The target was bacterial dephospho-CoA kinase.

Target sequence: MSKIILGLAGEIVSGKGTTAKYICENHSGSSHRFSTMLRDVAKRMYLEENRENLQKISTIFRENFFDDILSSVIAKDVESDQHNVIAIDGVRRLADIEYLKKIPGFKLVYIETDIKKRFERIISRGENSDDTTKTFEDFQKDHEREAEKQIKDLKNQAEYMIDNNGSLEELYRQIDKLII

Starting minibinder sequence: MSEEELQLLRLRIARREYRELKKILLKHGFKPVSDKEPNIEAMGPTEGAVWMFRKDYTYVLLAFRPRKGEAVLIVDSMEGREEVPYEEADEYLQ

Computed backbone of the complex, before any changes:
Amino acid sequence: MSKIILGLAGEIVSGKGTTAKYICENHSGSSHRFSTMLRDVAKRMYLEENRENLQKISTIFRENFFDDILSSVIAKDVESDQHNVIAIDGVRRLADIEYLKKIPGFKLVYIETDIKKRFERIISRGENSDDTTKTFEDFQKDHEREAEKQIKDLKNQAEYMIDNNGSLEELYRQIDKLII
Amino acid sequence: MSEEELQLLRLRIARREYRELKKILLKHGFKPVSDKEPNIEAMGPTEGAVWMFRKDYTYVLLAFRPRKGEAVLIVDSMEGREEVPYEEADEYLQ
Repeated sequence: MSKIILGLAGEIVSGKGTTAKYICENHSGSSHRFSTMLRDVAKRMYLEENRENLQKISTIFRENFFDDILSSVIAKDVESDQHNVIAIDGVRRLADIEYLKKIPGFKLVYIETDIKKRFERIISRGENSDDTTKTFEDFQKDHEREAEKQIKDLKNQAEYMIDNNGSLEELYRQIDKLII
Repeated sequence: MSEEELQLLRLRIARREYRELKKILLKHGFKPVSDKEPNIEAMGPTEGAVWMFRKDYTYVLLAFRPRKGEAVLIVDSMEGREEVPYEEADEYLQ
């Protein structure tokens, strides 16, 4: 039985979390986050597992050893994971997949959602809103001004695209095709 | 209470939470990506808004949700957390 390892990339509120949750709940999969090893370090050192300490731990390791050290750890965790379907949540840079892409069955998946749809999800938590045009233009300008090279690089390198502009059923069917 | 009265109450609560979250973001060193702030005082009870903030490489969205009577931070944390209510924001951003 070959492992299927899905590295999930996409913009904020694109549906990465929904995708990982679906895999775990409906495909008997597991999910990995870069924060897991940071929590393990904090626990072992008897430090609180708060945002500040996890960020400090991440920075210390990346700056004092090598930039993709956390990627090397998650790749080893994935190799020892007994699940046949594994989701990697939080891929934000090409360095994050440097070690993962060497594992047989790894697929970089980009989840595409139109900026307008993401805006609507942010302001309504899934409720419809009829009067959003003025503030959408401002959100769109902020997004364009802050275009992240690393996310664009991930999109360009992704072997698979998921279109999350439709229903949950349409999202789930696309996920199922990657796994089956 | 009438549905119009409930909408106006939710709008007032959402405006208050938005202003508190903005103060909290600035307190922790987050800066708006642009100077053009949504005019939430001119917005009606169904008009949401988002304003992007940044600190170093961390992005946080300030979401105004008058239909829900709230404002929240939208985050992409390492822990997979996506939303932070105003009551938890000060502690979260430490």

Every structure here was a computed model of binder and target together, and every outcome a prediction, not a measurement.

As a variant of the starting binder, the design with aspartate in place of Ser77 was predicted to bind far more strongly. On the binder's third strand, the serine had only grazed the target's Arg92, and the aspartate found no steady partner, so the contacts did not explain the gain. This became the best design so far, and Asp77 was carried forward.

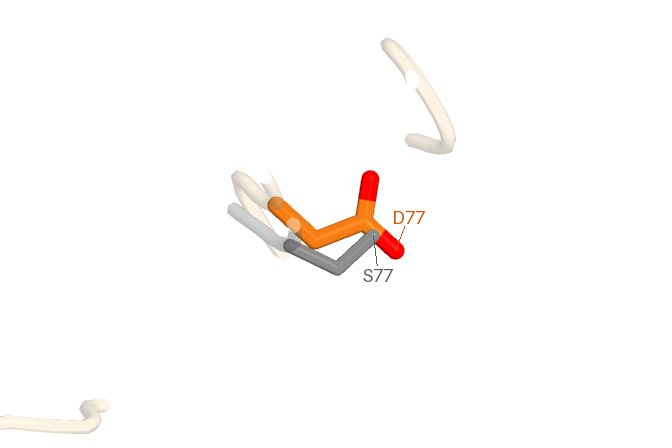
Aspartate (orange) in place of the binder's Ser77 (gray), with target residues, otherwise blue, too distant to be drawn. Only one of the repeated predictions is pictured each time, with dashes for its possible hydrogen bonds; a bond that most other predictions lack is treated as absent in the text.

When you put asparagine in place of Asp76, next door, predicted affinity fell sharply. The aspartate had formed salt bridges with the target's Lys16 and Arg92. Asparagine still rested against the target's Ile12 and hydrogen-bonded to Lys16, but both bridges were gone, as was a backbone hydrogen bond to Arg92. These side chains are nearly the same shape, which pointed to the missing charge. Asp76 stayed.

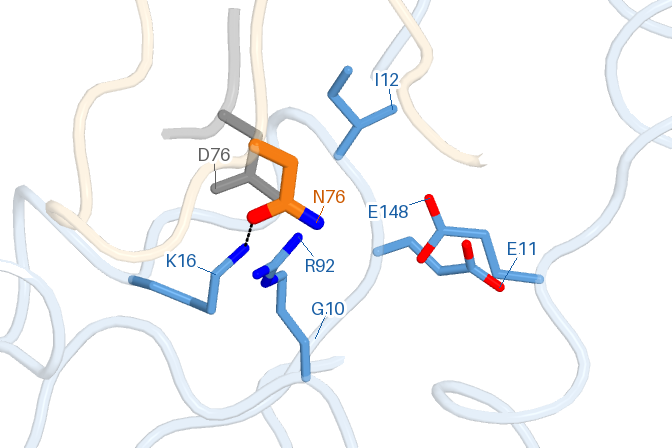
Asparagine in place of Asp76, with the target's Ile12, Lys16 and Arg92.

Here's what arginine in place of Glu79 did to this binder: it greatly lowered predicted affinity. From its loop, the glutamate had lain against the target's Ser35 and paired with its Arg39. With arginine, the model could not settle on a reliable arrangement, so there were no new contacts to read. Bringing a positive charge toward Arg39 was a plausible cause, and the swap was dropped.

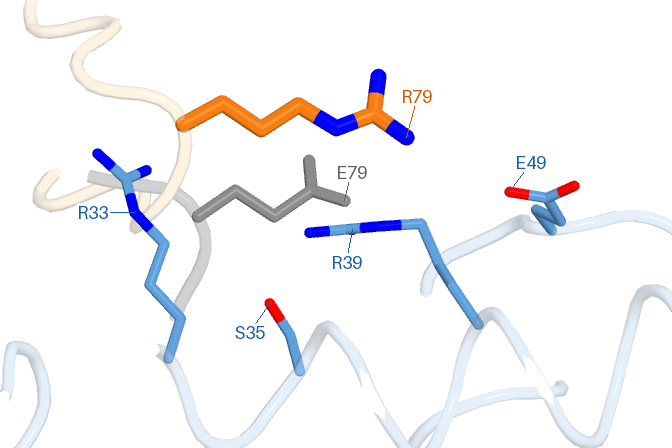
Arginine in place of Glu79, with the target's Arg33, Ser35 and Arg39.

For methionine in place of Val50, the model expected binding to fall steeply. This first-strand valine sat against a hydrophobic patch formed by the target's Phe119, Ile122 and Phe139. Methionine touched all of these and Ile123 too, but the binder's Met43 and Gly48 lost the target's Thr135, and the binder's Leu61 lost Phe139. The longer side chain may have propped its neighbors away from the surface. Valine was kept.

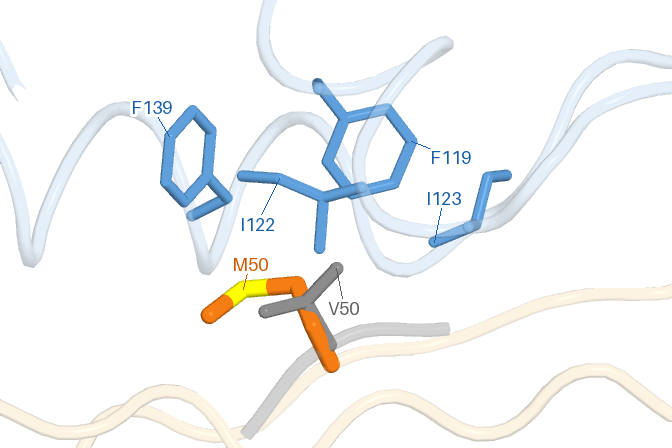
Methionine in place of Val50, with the target's Phe119, Ile122, Ile123 and Phe139.

Let's talk about leucine in place of Tyr59. It helped predicted binding. The tyrosine, on the second strand, had leaned on the target's Glu146 and hydrogen-bonded to it; leucine met the target's Ile12 instead, a natural hydrophobic partner. Elsewhere, the binder's Met52 reached the target's Phe139, Asp77 bridged to the target's Arg51, and Met78 met the target's Gln55, suggesting a closer overall fit. Leu59 joined the best design so far.

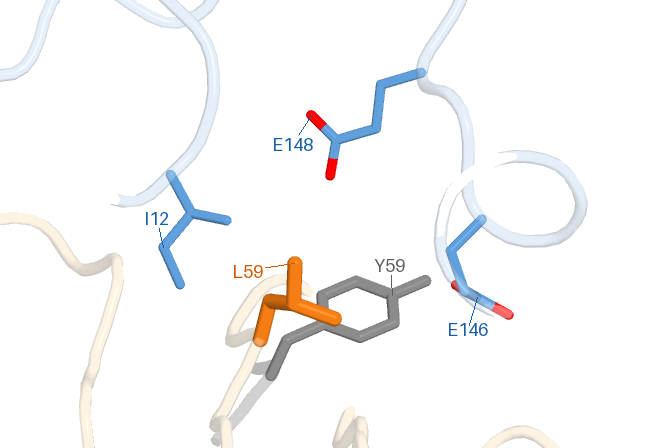
Leucine in place of Tyr59, with the target's Ile12, Glu146 and Glu148.

Introducing tyrosine in place of Val33 and histidine in place of Glu79, both in loops, greatly decreased the binder's predicted affinity. Tyr33 gained a hydrogen bond to the backbone of the target's Arg145 but gave up valine's contact with the target's Asp142. His79 lay against the target's Arg51 and Leu54, without glutamate's bonds to Ser35 and Arg39. The binder's Arg54 also lost its salt bridge to the target's Glu146. Losing the acid again seemed a likely contributor, but the swaps could not be judged separately, and neither was kept.

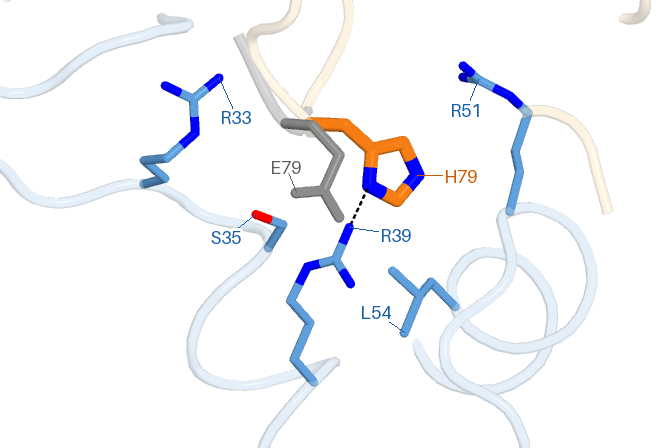
Histidine in place of Glu79, with the target's Ser35, Arg39, Arg51 and Leu54.

As a variant of the best design so far, aspartate in place of Tyr57 gave a binder predicted to be about equally effective. This loop tyrosine had hydrogen-bonded through its backbone to the target's Arg92, whereas aspartate made no lasting contact. Other contacts came and went, including the loss of the bridge from the binder's Asp77 to the target's Arg51. The ring seemed dispensable, but with nothing gained, Tyr57 remained.

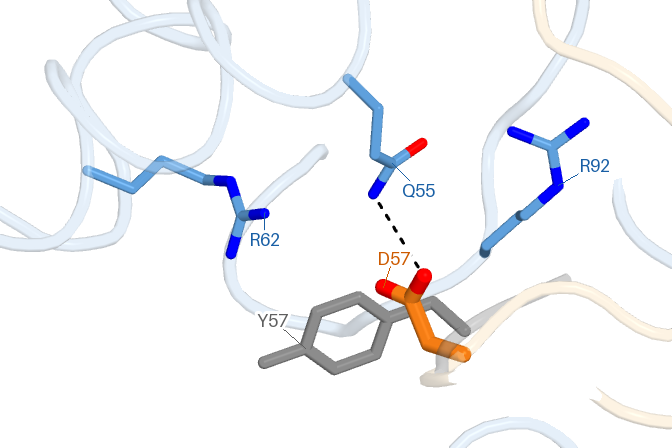
Aspartate in place of Tyr57, with the target's Gln55, Arg62 and Arg92.

When you put glutamine in place of Leu93, in the binder's second helix, computed affinity fell. Leucine had only brushed the target's Arg51. Glutamine hydrogen-bonded to it, while the binder's Met78 lost a backbone hydrogen bond to the target's Ser35. A new hydrogen bond has to repay the cost of displacing water, and perhaps this one did not. The swap was set aside.

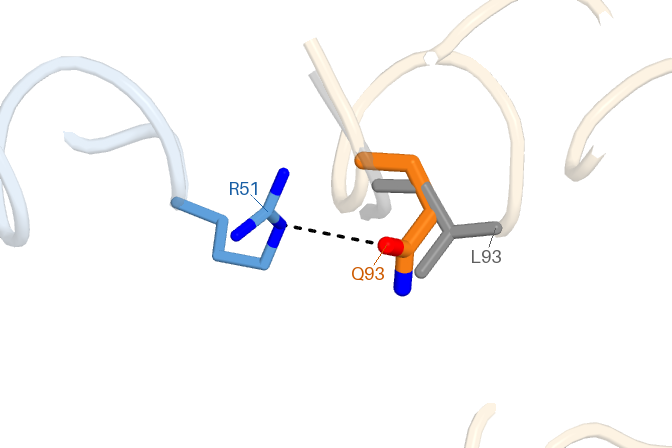
Glutamine in place of Leu93, with the target's Arg51.

Here's what valine in place of Gln94 did: it lowered modelled affinity. At the binder's C-terminus, the glutamine had been joined to the target's Arg51 by a hydrogen bond between backbones. Valine merely skimmed the target's Arg51 and Glu52, and the binder's Asp77 lost its bridge to Arg51. The branched side chain may have shifted the tail out of position. Gln94 stayed.

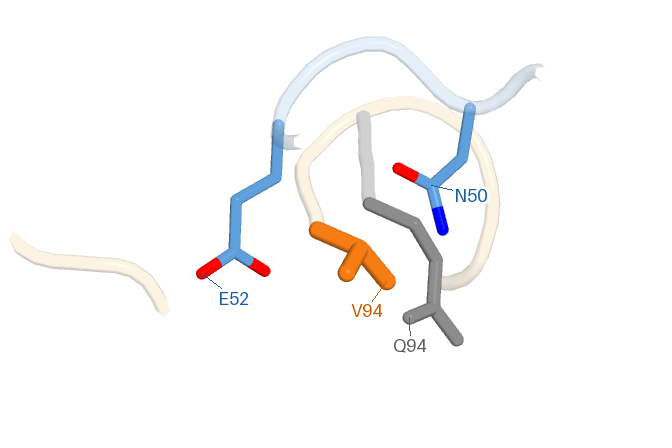
Valine in place of Gln94, with the target's Asn50 and Glu52.

For methionine in place of Ala49, the model expected binding to fall. Both residues rested on the target's Thr135 from the first strand, so the extra bulk found no new partner. Meanwhile, the binder's Ser34, Leu61 and Asp77 lost their respective contacts with the target's Asp142, Phe139 and Arg51. As at neighboring position 50, a longer side chain seemed to disturb the fit, and it was not kept.

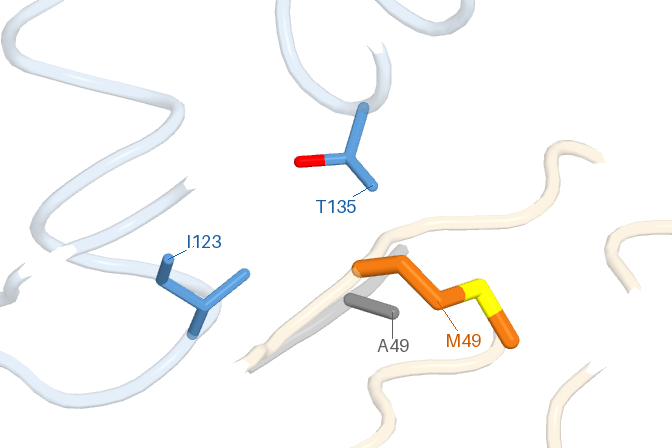
Methionine in place of Ala49, with the target's Ile123 and Thr135.

Let's talk about glutamate in place of Asp76. It made little difference to predicted binding. Like the aspartate, it lay against the target's Ile12 and formed a salt bridge with its Lys16. Set beside the asparagine result, this suggested that charge mattered more here than exact length. The best design so far kept its aspartate.

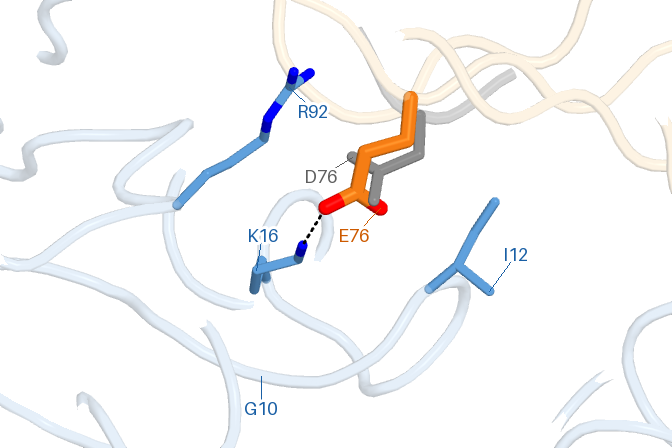
Glutamate in place of Asp76, with the target's Ile12, Lys16 and Arg92.

Introducing lysine in place of Arg65, on the binder's second strand, sharply decreased its predicted affinity. Lysine preserved the charge, the contact with the target's Ile123 and the hydrogen bond to its Ser124. It lacked arginine's hydrogen bond to the backbone of the target's Ile122, and the binder's Leu61 also came away from Ile122. Arginine's broad, flat tip can donate hydrogen bonds in several directions, which probably suited this spot. Arg65 was retained.

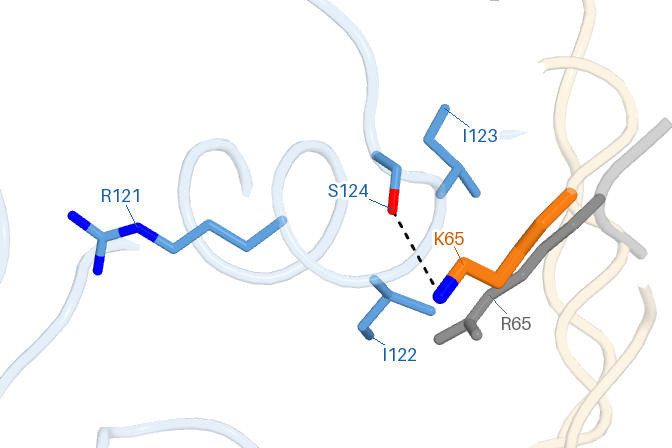
Lysine in place of Arg65, with the target's Ile122, Ile123 and Ser124.

As a variant of the best design so far, the design with arginine in place of Lys36 and glutamate in place of Arg81 was predicted to be a stronger binder. The loop lysine had paired with the target's Asp138; arginine lay along the target's Asp138 and Lys141 and bridged to its Asp142, though near its like-charged Arg145. On the fourth strand, Arg81 had lacked a steady partner, while glutamate hydrogen-bonded to the backbone of the target's Val13. Either swap could have helped, and both were carried forward.

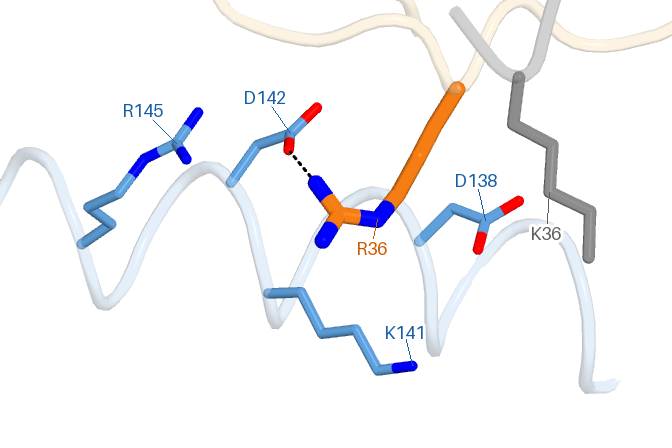
Arginine in place of Lys36, with the target's Asp138, Lys141, Asp142 and Arg145.

When you put glutamate in place of Met78, predicted affinity roughly held. This loop methionine had nestled against the target's Ser35, Leu54 and Gln55. Glutamate traded that packing for a hydrogen bond to the target's Ser58 and a salt bridge to its Arg62, while keeping the backbone-to-backbone bond with Ser35. The trade appeared about even, and Met78 stayed.

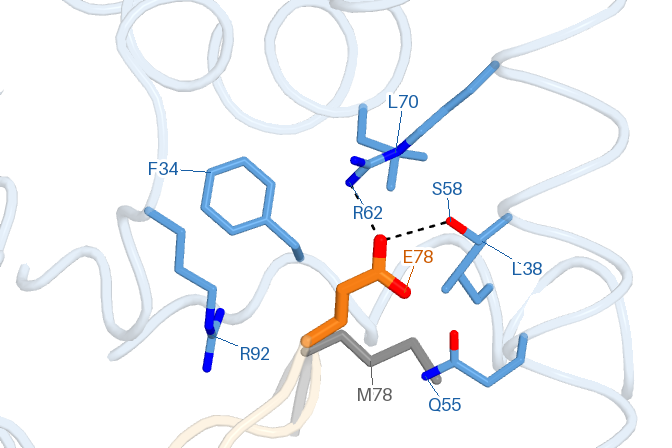
Glutamate in place of Met78, with the target's Gln55, Ser58 and Arg62.

Here's what tyrosine in place of Ala63 did to this binder: it lowered computed affinity a great deal. The second-strand alanine had sat against the target's Ile122. Tyrosine touched both Ile122 and its neighbor Ile123 and hydrogen-bonded to their backbones. But the binder's Arg65 lost its own bond to Ile122, and the binder's Val50 and Met52 lost the target's Phe119 and Phe139, respectively. The ring probably crowded the hydrophobic patch, and alanine was kept.

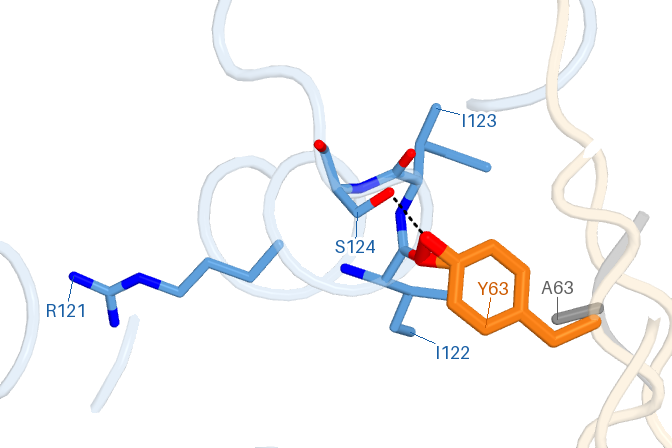
Tyrosine in place of Ala63, with the target's Ile122, Ile123 and Ser124.

For serine in place of Asp77, a return to the starting residue, the model expected binding to hold about level. Serine kept the backbone hydrogen bond to the target's Arg92 and lost the salt bridge to its Arg51, which the binder's Glu79 took over. That handover may have cushioned the loss; in any case, aspartate's large early advantage seemed to depend on the surrounding sequence. Asp77 remained.

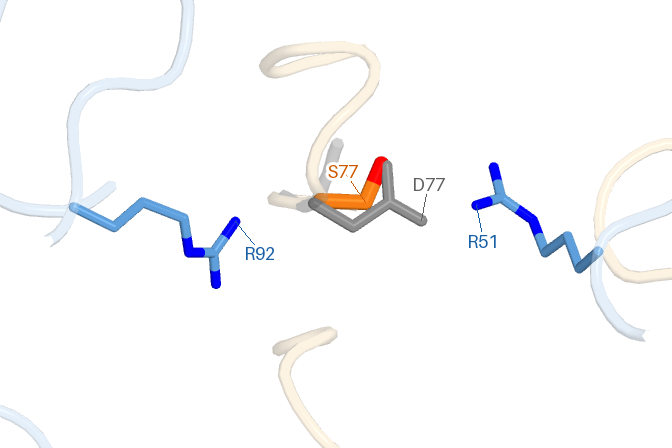
Serine in place of Asp77, with the target's Arg51 and Arg92.

Let's talk about serine in place of Asp77 together with aspartate in place of Glu79. The pair left predicted binding about the same. Ser77 offered the target's Arg51 a hydrogen bond instead of a salt bridge. Asp79 kept glutamate's bonds to the target's Arg33, Ser35 and Arg39, and bridged to Arg51 as well. The shorter acid seemed adequate, at least alongside serine, but neither swap was adopted.

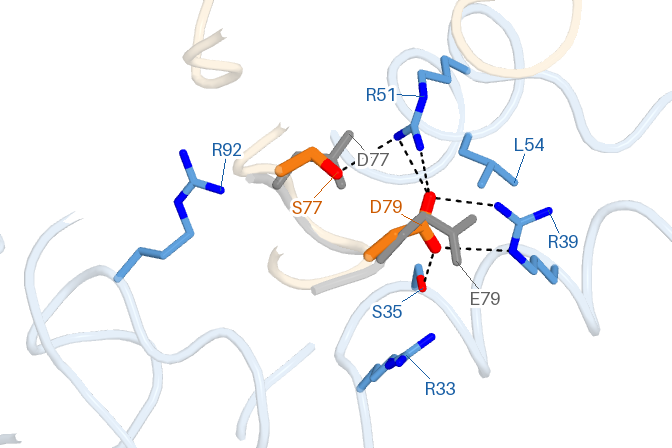
Aspartate in place of Glu79 and serine in place of Asp77, with the target's Arg33, Ser35, Arg39, Arg51 and Arg92.

Introducing lysine in place of Glu81 decreased the binder's predicted affinity. The hydrogen bond to the backbone of the target's Val13 disappeared, and lysine found nothing steady to replace it. The binder's Leu59 also lost the target's Ile12, and the binder's Ile74 lost the target's Val13 and Ile122. A carboxylate can accept a hydrogen bond from a backbone amide, which neither lysine's nor arginine's side chain can. Glu81 stayed, and may well have contributed to the earlier paired gain.

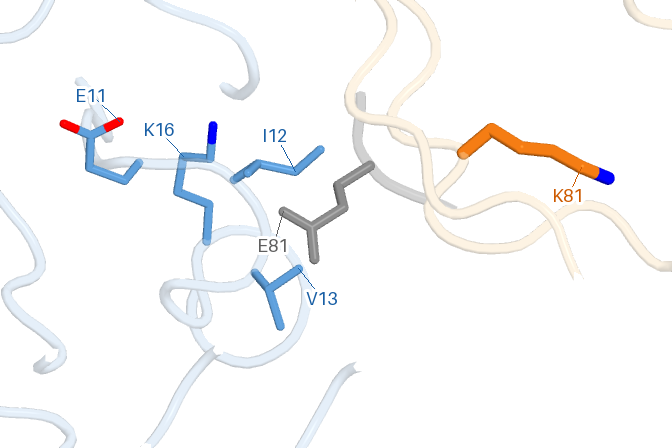
Lysine in place of Glu81, with the target's Ile12, Val13 and Lys16.

The best design overall carried arginine in place of Lys36, leucine in place of Tyr59, aspartate in place of Ser77 and glutamate in place of Arg81. It was predicted to bind far better than the start, with a confidently modelled interface.

Its sequence was: MSEEELQLLRLRIARREYRELKKILLKHGFKPVSDREPNIEAMGPTEGAVWMFRKDYTLVLLAFRPRKGEAVLIVDDMEGEEEVPYEEADEYLQ

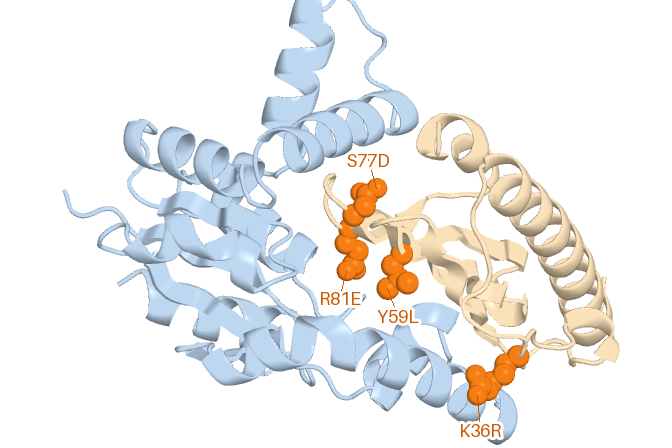
The whole final complex, with the target pale blue, the binder pale orange and side chains that differ from the start as orange spheres.

So what did this target want from a binder? The predictions favored acids in particular places: at binder position 76, facing the target's Lys16 and Arg92, and at 79, facing its Ser35 and Arg39, with some freedom in length at both. They favored glutamate at 81, by the backbone of the target's Val13. Aspartate at 77 helped greatly at first, though serine later served about as well.

They also favored a snug hydrophobic face against the target's Ile12, Phe119, Ile122 and Phe139, with valine at binder position 50, leucine at 59 and alanine at 63, supported by the binder's unvaried Met52, Leu61 and Ile74. Beside that face they preferred alanine at 49 and, strongly, arginine over lysine at 65. The binder's Arg36 was favored only as part of a pair, while its positions 57 and 78 each tolerated an acid.

What the predictions argued against was removing the charge at binder position 76, putting a base at 79 or 81, adding bulk at 49, 50 or 63, and placing glutamine at 93 or valine at 94. Several of those swaps made new contacts of their own while contacts elsewhere slipped away, so the side chains to favor were those that let the rest of the interface stay seated.